# Shaping a nanobody against an EfeO-type cupredoxin-like protein

The target was an EfeO-type cupredoxin-like domain-containing protein from Nitrospira.

Target sequence: MGACRLIGAVGLMIALQVAGTQAADVAQPVPPFVVPMAADGVQRATIILDSYSYTPNHVIVEAGKPVELTLTSVTTITPHNFIIKELSVEQDVSAGKTITIKFTPTQTGTFPIYCDKRLWPLPSHRNKGMEGKFEVK

Starting nanobody, numbered sequentially rather than by an antibody scheme: EVQLVESGGGQVETGGSLRLSCQASGSTSSIVVMAWFRQRPGKEREFVATILVETGTATYGSSVKGRFTISRDNAKSTVYLQMNSLKPEDTAVYYCYAGPKDGQSWGQGTQVTVSS

Folding the sequences together gives this model.
């Protein structure tokens, strides 16, 4: 989807033959989003939560400087959250809500972003593809 | 409650430009973010651009970065999408979105058609 779903999941082929052979679309790498530093020294970005996805889903920030993320869920019913466990970021984002979170990451590295919502016995939102990368340089 | 009305869509040749407008009315002081989404034929809707109302900070989808610019006029409660260097793959219905802290609002959409 857009950057990431592509790209979601599709299965296929087979090329040697056949009209009608469906090749799986090759997912193009989605370029990471480098969060710009505002004049006040704060790194601000918006992340859209939709249909088991984050957009952007690969976010790069500078360590030691404040980050403000605006999390906007555009779903009608389905709740999501935004978790970066290694940075102790956990934020619920109910359907149709917009919430701004603020933190200052000091640990460098690349950390998973994911949604851990699940209605058992259905797959978790993470297993449906709701994950990403938060990179601190 | 926020109501959104898009305008400015139409048909344009490859390489051309269009400017979309989205005017908000109602409880506009509650809006935190405004955005444009689009739905291309046969595709799921996709994010195009956002703007934070308070700071003017913009975020863009990768397929439009460098070609599209989102801007705002808070006095008119209006957000714009300047679309330059248009390609046939930009053909879509473009939807305005507003996100107050609680709830969400969508416009009815405006068609953009980019011919070869």
């Amino acid at each position: 989807m857009g950057a990431c779903r592509l790209i979601g999941a599709v299965g296929l082929m087979i090329a040697l033959q056949v009209a009608g052979t469906q090749a799986a679309d090759v997912a193009q790498p989605v370029p990471p989003f480098v969060v710009p530093m505002a004049a006040d020294g704060v790194q601000r970005a918006t992340i859209i939560l939709d249909s088991y996805s984050y957009t952007p889903n690969h976010v790069i920030v500078e360590a030691g400087k404040p980050v403000e993320l605006t999390l906007t869920s555009v779903t009608t019913i389905t709740p999501h959250n935004f978790i970066i466990k290694e940075l102790s970021v956990e934020q619920d984002v109910s359907a149709g809500k917009t919430i701004t979170i603020k933190f200052t990451p000091t640990q460098t590295g690349t950390f998973p972003i994911y949604c851990d919502k699940r209605l058992w016995p259905l797959p978790s939102h993470r297993n449906k593809g709701m994950e990403g990368k938060f990179e601190v340089k | 409650e926020v109501q959104l009305v898009e305008s400015g869509g139409g048909q344009v040749e490859t390489g051309g430009s269009l400017r979309l407008s989205c005017q908000a009315s109602g409880s506009t002081s509650s809006i935190v973010v405004m955005a444009w989404f689009r739905q291309r034929p046969g595709k799921e809707r996709e994010f195009v651009a956002t703007i934070l109302v308070e700071t003017g900070t913009a975020t863009y989808g990768s397929s439009v970065k460098g070609r599209f610019t989102i801007s705002r006029d808070n006095a008119k409660s209006t957000v714009y999408l300047q679309m330059n260097s248009l390609k046939p793959e930009d053909t879509a219905v473009y939807y305005c979105y507003a996100g107050p802290k609680d709830g969400q609002s969508w416009g009815q959409g405006t068609q953009v058609t980019v011919s070869s």

All structures and binding effects here were predicted rather than measured, so experiments might show something different.

## CDR3 and its neighbours in CDR2

The first mutant put isoleucine in place of the nanobody's Thr57, phenylalanine in place of Pro100 and tyrosine in place of Asp102. Thr57 had rested against target Arg44, Pro100 had grazed target Gly96 and Thr98, and Asp102 had formed a salt bridge with target Lys97. Carrying these substitutions, the modelled complex appeared far less stable than the starting one. No reliable binding pose emerged. Losing the charge pair or crowding the loop with two rings may have contributed.

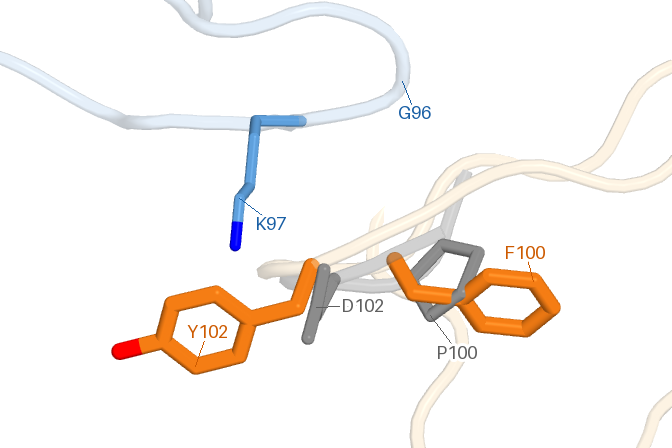
Tyrosine in place of Asp102 and phenylalanine in place of Pro100, overlaid on the earlier pose near target Gly96 and Lys97, with old side chains gray, new ones orange and target residues blue. Each close-up shows one of several predicted models, with close polar atoms joined by dashes; the discussion ignores those that don't recur across predictions.

Next came aspartate in place of Lys101 and arginine in place of Gln104. Lys101 had shared a backbone hydrogen bond with target Thr98, while Gln104 had touched target Val74 and Gly96 and bonded to the backbone of target Thr75. Modelling suggested that the pair greatly loosened binding. The nanobody could not be placed with confidence, perhaps because arginine fitted poorly where the shorter, neutral glutamine had sat.

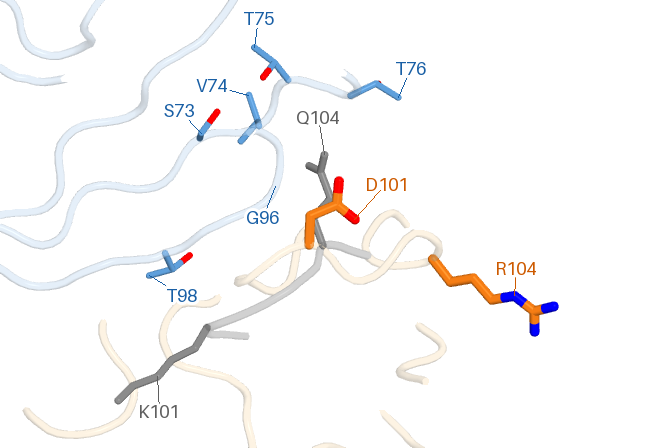
Arginine in place of Gln104 and aspartate in place of Lys101, overlaid on the earlier pose near target Val74, Thr75, Gly96 and Thr98.

The third mutant had arginine in place of Thr50, which had lain against target Thr46 and Ile48, and alanine in place of the lightly engaged Pro100. Engineered into the running best, these substitutions loosened predicted binding. The nanobody sat differently, with Arg50 forming a salt bridge to target Asp50 and touching target Val74. The new charge pair apparently did not repay the loss of the original fit.

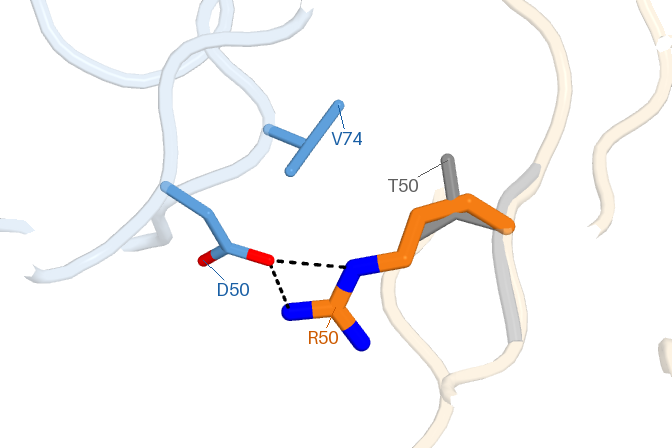
Arginine in place of Thr50 near target Asp50 and Val74, with the old binder overlaid on the new pose.

## The base of CDR3

The fourth mutant combined phenylalanine in place of Tyr97, glycine in place of Lys101 and glutamine in place of Asp102. Tyr97 had covered target Thr72 and Val74, while the other two had engaged target Thr98 and Lys97, respectively. With these changes, the modelled complex seemed far more loosely bound. Its geometry was too uncertain to separate the effects of a missing hydroxyl, a more flexible backbone and a lost charge.

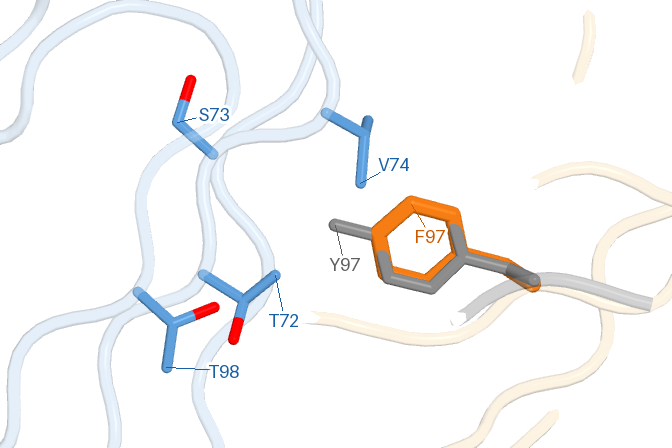
Phenylalanine in place of Tyr97 near target Thr72, Ser73, Val74 and Thr98.

Histidine in place of Tyr97 and threonine in place of Asp102 again altered the ring over target Val74 and the partner of target Lys97. If these went ahead, the running best was expected to remain much the better binder. No dependable pose was found. Histidine offers a smaller, more polar ring and threonine cannot form a salt bridge, so either could have mattered.

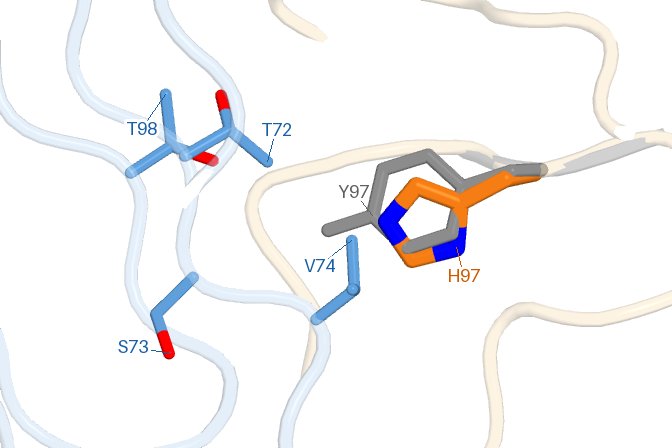
Histidine in place of Tyr97, overlaid on the earlier pose near target Thr72 and Val74.

Valine in place of Tyr97 came with lysine in place of Gly103, whose backbone had hydrogen-bonded to that of target Gly96. Owing to this pair, the predicted interaction was severely undermined. The binding mode was unresolved, but valine was plausibly too short to cover the surface that tyrosine had reached.

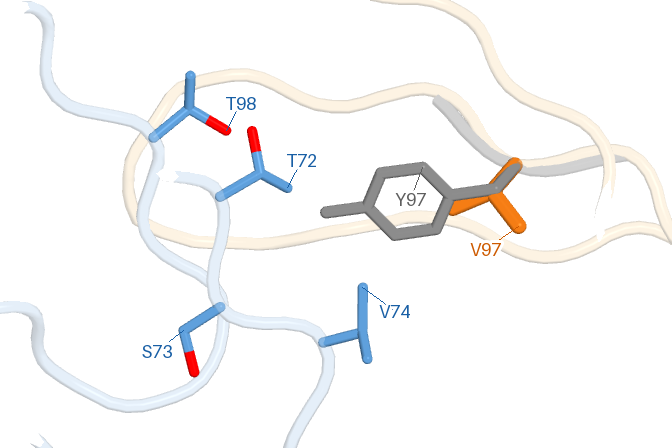
Valine in place of Tyr97, overlaid on the earlier pose near target Thr72 and Val74.

Arginine in place of Tyr97 and histidine in place of Gln104 changed two residues that had both touched target Val74. Carrying them, the computed complex appeared much less stable than the running best, still the starting nanobody. No trustworthy contacts could be read, although a charged group would probably suit that nonpolar valine poorly.

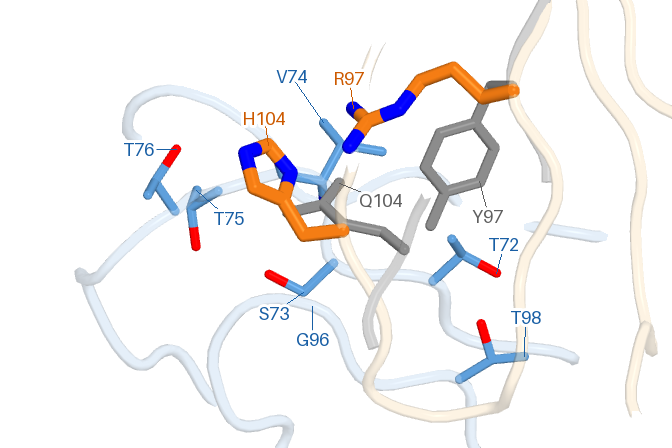
Arginine in place of Tyr97 and histidine in place of Gln104, overlaid on the earlier pose near target Thr72, Val74, Thr75 and Gly96.

## CDR1 and CDR2 on the target's strands

The eighth mutant put asparagine in place of Val33, which had leaned on target Thr72, and proline in place of Ala58, which had made no lasting contact. The modelled complex suggested that the pair tightened binding, and this became the running best. Asn33 hydrogen-bonded to target Thr72, Pro58 brushed target Phe33, and Leu52 gained contact with target Arg44. Meanwhile, Asp102 stopped packing against target Lys97, and Gly103 lost its backbone bond. Threonine offers a hydroxyl as well as a methyl group, so an amide partner may have used it better than valine had.

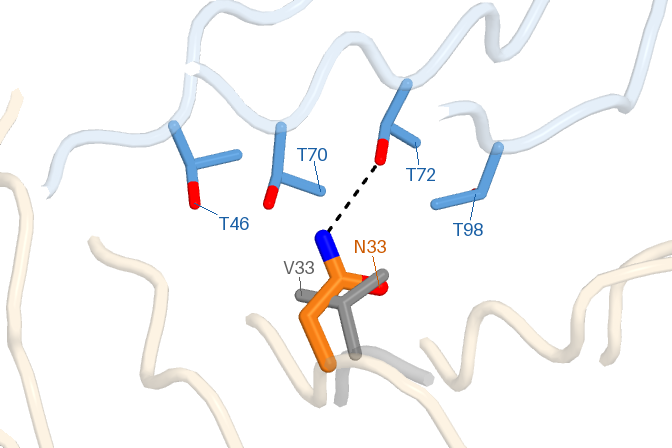
Asparagine in place of Val33 near target Thr46, Thr70, Thr72 and Thr98.

The next mutant had isoleucine in place of Leu52, which had contacted target Arg44 and Thr70, and alanine in place of Pro58, beside target Phe33. Built into the running best, these substitutions weakened predicted binding. Ile52 only skimmed target Ala45, Thr46 and Thr70, and the nanobody's Thr59 lost its packing against target Thr46. Proline restricts the backbone and may have been holding its neighbour in position.

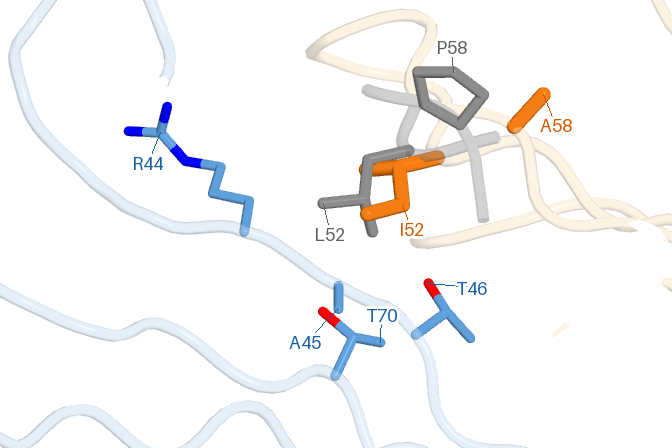
Isoleucine in place of Leu52 and alanine in place of Pro58, with target Arg44, Ala45, Thr46 and Thr70.

## The strand from target Gly96 to Thr98

Leucine in place of Pro100 was paired with asparagine in place of Gly103. The proline had lightly touched target Thr98, and the glycine target Gly96 and Lys97. With both substitutions, the modelled complex seemed more tightly bound, and both were kept. Leu100 made a backbone hydrogen bond with target Thr98, while Asn103 only grazed target Gly96. Proline lacks a backbone NH, so replacing it may have helped the loop pair with this strand.

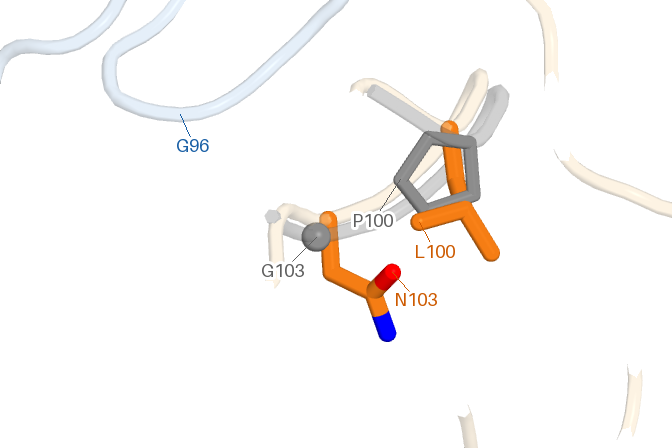
Leucine in place of Pro100 and asparagine in place of Gly103, with target Gly96.

The eleventh mutant carried isoleucine in place of both Val32 and Leu52, and serine in place of Lys101. Val32 had rested on target Thr98 and Leu52 on target Arg44 and Thr70, while Lys101 had skimmed target Lys97 and Thr98. If these went ahead, the running best was predicted to be outperformed, so the mutant took its place. Ile32 kept the same partner, and Ile52 and Ser101 made only faint contacts. These contacts did not explain the gain.

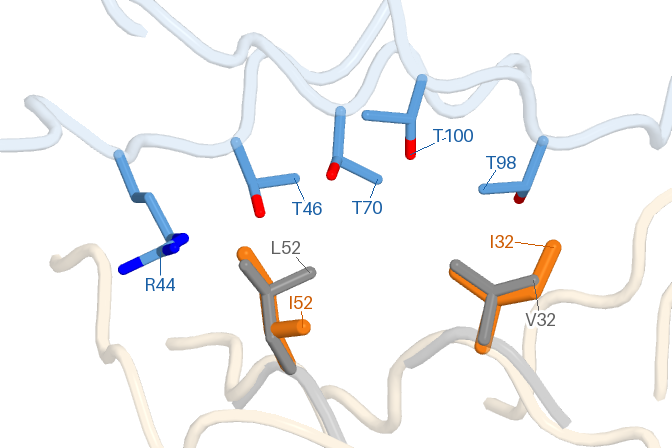
Isoleucine in place of both Val32 and Leu52, with target Arg44, Thr46, Thr70 and Thr98.

Threonine in place of Gly99, leucine in place of Asp102 and arginine in place of Asn103 followed. The old residues had only brushed target Thr98, Lys97 and Gly96, respectively. Because of these changes, the computed interaction was badly undermined. No pose was convincing. Even lightly engaged residues can shape a loop, and the more positive charge may have been unwelcome near target Lys97.

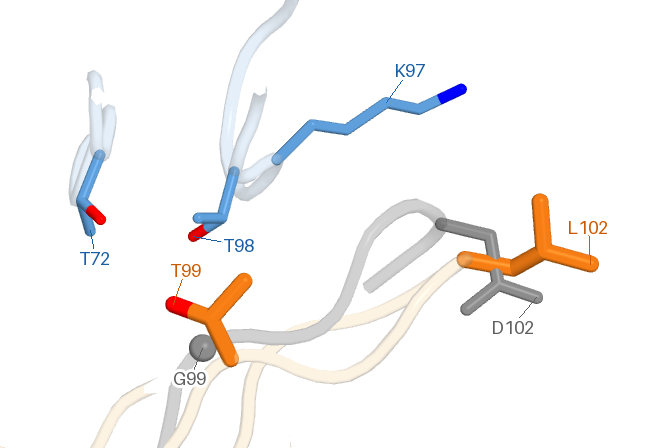
Leucine in place of Asp102 and threonine in place of Gly99, overlaid on the earlier pose near target Thr72, Lys97 and Thr98.

## The threonine-rich face and its edges

The thirteenth mutant put tryptophan in place of Ile52, which had grazed target Thr46 and Thr70, and histidine in place of Tyr97, which had covered target Thr72 and Val74. Carrying both, the modelled complex appeared less stable than the running best. Trp52 spread across target Arg44, Glu68, Leu69, Thr70 and Thr100, but His97 retained only target Val74. Broader contact in CDR2 may have failed to offset the smaller ring in CDR3.

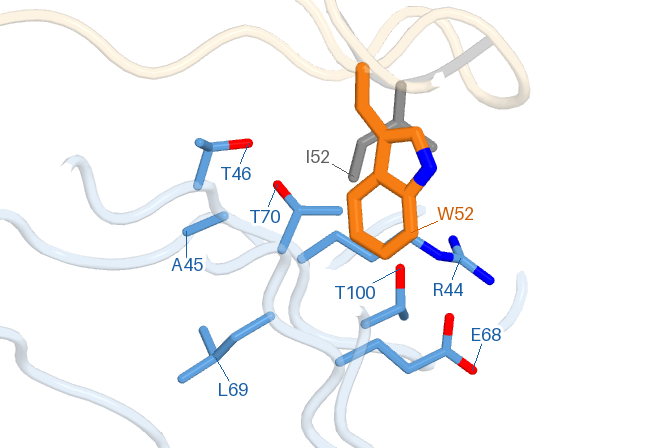
Tryptophan in place of Ile52 near target Arg44, Glu68, Leu69, Thr70 and Thr100.

Valine in place of Asn33 and glycine in place of Asn103 restored two starting residues. Asn33 had bonded to target Thr72, and Asn103 had lain near target Gly96. The modelled complex suggested much looser binding. Val33 now rested on target Thr98, and Gln104 lost a backbone bond with target Gly96, although Thr50 gained a hydrogen bond to target Thr46. The lost bonds probably outweighed the new one.

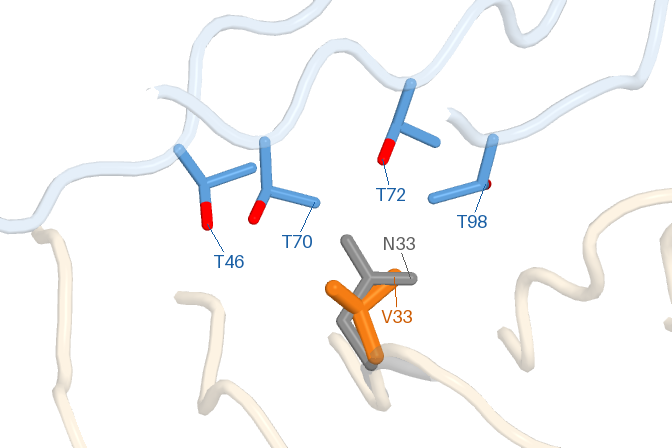
Valine in place of Asn33 near target Thr46, Thr70, Thr72 and Thr98.

Serine in place of Asn33, the partner of target Thr72, came with valine in place of Thr57, beside target Arg44. Introduced into the running best, they loosened predicted binding. Val57 preserved its contact, but Ser33 only skimmed target Thr72 and Thr98, and framework Trp106 no longer pressed on target Val74. Serine, though polar, was probably too short to reproduce asparagine's hydrogen bond.

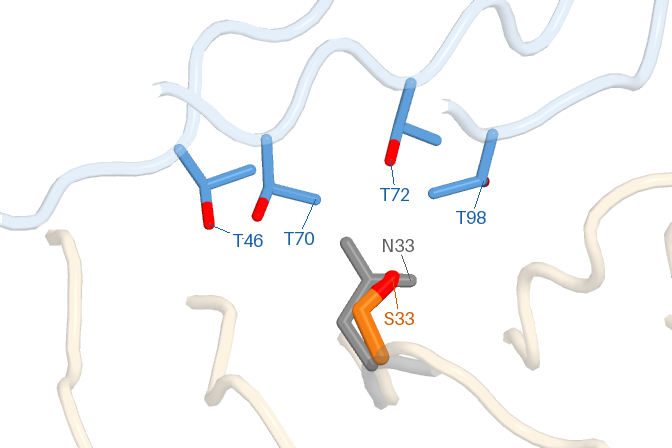
Serine in place of Asn33 near target Thr46, Thr70, Thr72 and Thr98.

Another mutant had valine in place of Asn33 and arginine in place of both Leu100 and Ser101. Asn33 and Leu100 had bonded to target Thr72 and Thr98, respectively, and Ser101 had brushed target Lys97 and Thr98. With these substitutions, the computed complex seemed far more loosely bound. It had no well-defined arrangement. Repulsion between the arginines and target Lys97 may have compounded the loss of the amide.

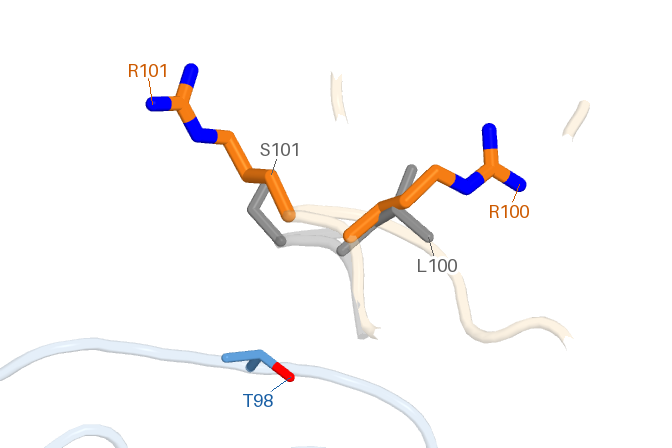
Arginine in place of both Ser101 and Leu100, overlaid on the earlier pose near target Thr98.

Next were isoleucine in place of Thr57, valine in place of Thr59 and serine in place of Asn103. Thr57 had met target Arg44, Thr59 had touched target Phe33 and bonded to the backbone of target Thr46, and Asn103 had grazed target Gly96. If these went ahead, the running best was expected to stay the better binder by far. The pose changed, leaving Ile57 without a steady partner, Val59 against target Thr55 and Ser103 near target Thr98. Valine lacks threonine's hydroxyl, which may have helped anchor position 59.

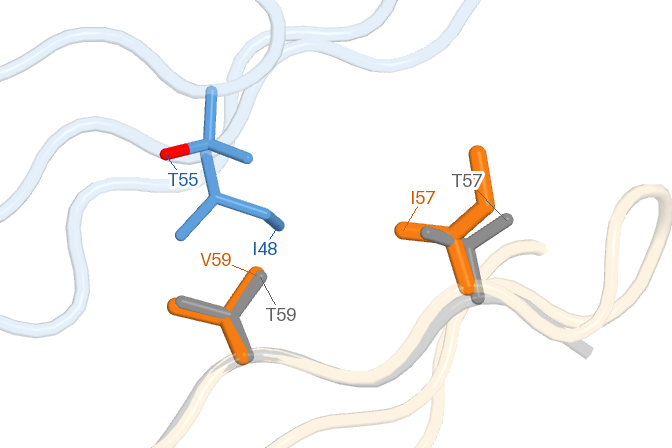
Valine in place of Thr59 and isoleucine in place of Thr57, with target Ile48 and Thr55 and the old binder overlaid on the new pose.

Lysine in place of Ile32 was combined with leucine in place of Ile52 and tyrosine in place of Leu100. Ile32 and Leu100 had both engaged target Thr98, while Ile52 had skimmed target Thr46 and Thr70. Owing to these substitutions, the predicted interaction was greatly undermined. In a different pose, Leu52 met target Asp50, while Lys32 and Tyr100 just reached target Lys128 and Asn57, respectively. Leucine had served at position 52 before, so the changes around target Thr98 were the likelier cause.

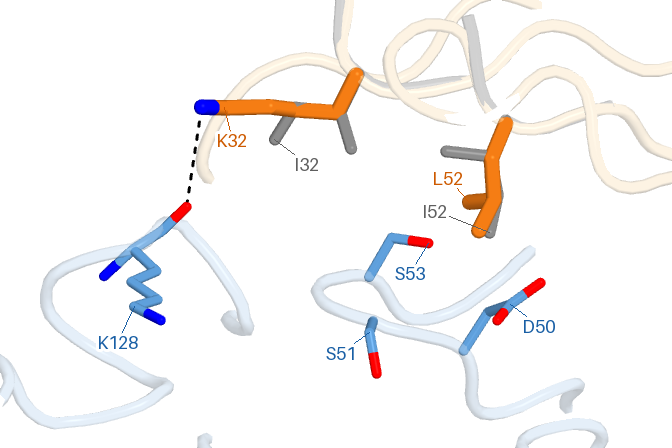
Leucine in place of Ile52 and lysine in place of Ile32, with target Asp50, Ser51, Ser53 and Lys128 and the old binder overlaid on the new pose.

## The whole interface

The best design overall was the eleventh mutant, predicted to bind far better than the start, with a confidently modelled interface. It carried Ile32, Asn33, Ile52, Pro58, Leu100, Ser101 and Asn103.

Final sequence: EVQLVESGGGQVETGGSLRLSCQASGSTSSIINMAWFRQRPGKEREFVATIIVETGTPTYGSSVKGRFTISRDNAKSTVYLQMNSLKPEDTAVYYCYAGLSDNQSWGQGTQVTVSS

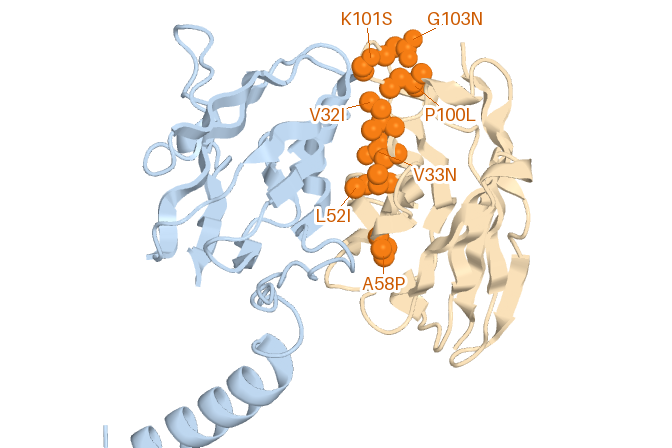
The final complex, with the target pale blue, the binder pale orange and side chains that differ from the start as orange spheres.

The predictions favored aromatic cover for the target's Ile48 and Val74, supplied by the nanobody's Phe37, Phe47, Tyr97 and Trp106, with its Arg45 pairing with target Asp50 and its Thr55 and Thr57 meeting target Arg44. They also favored well-placed polar groups: asparagine at 33 for target Thr72, threonine at 59 for the backbone of target Thr46, and glutamine at 104 for that of target Thr75. Target Thr98 was best served by a branched nonpolar side chain at 32 and a backbone free to hydrogen-bond at 100.

The predictions disfavored mutants that replaced Tyr97 or Asn33, removed the hydroxyl at 59, or added arginine, lysine or extra aromatic rings to CDR3. Because no substitution was tested alone, each of these preferences remained an inference.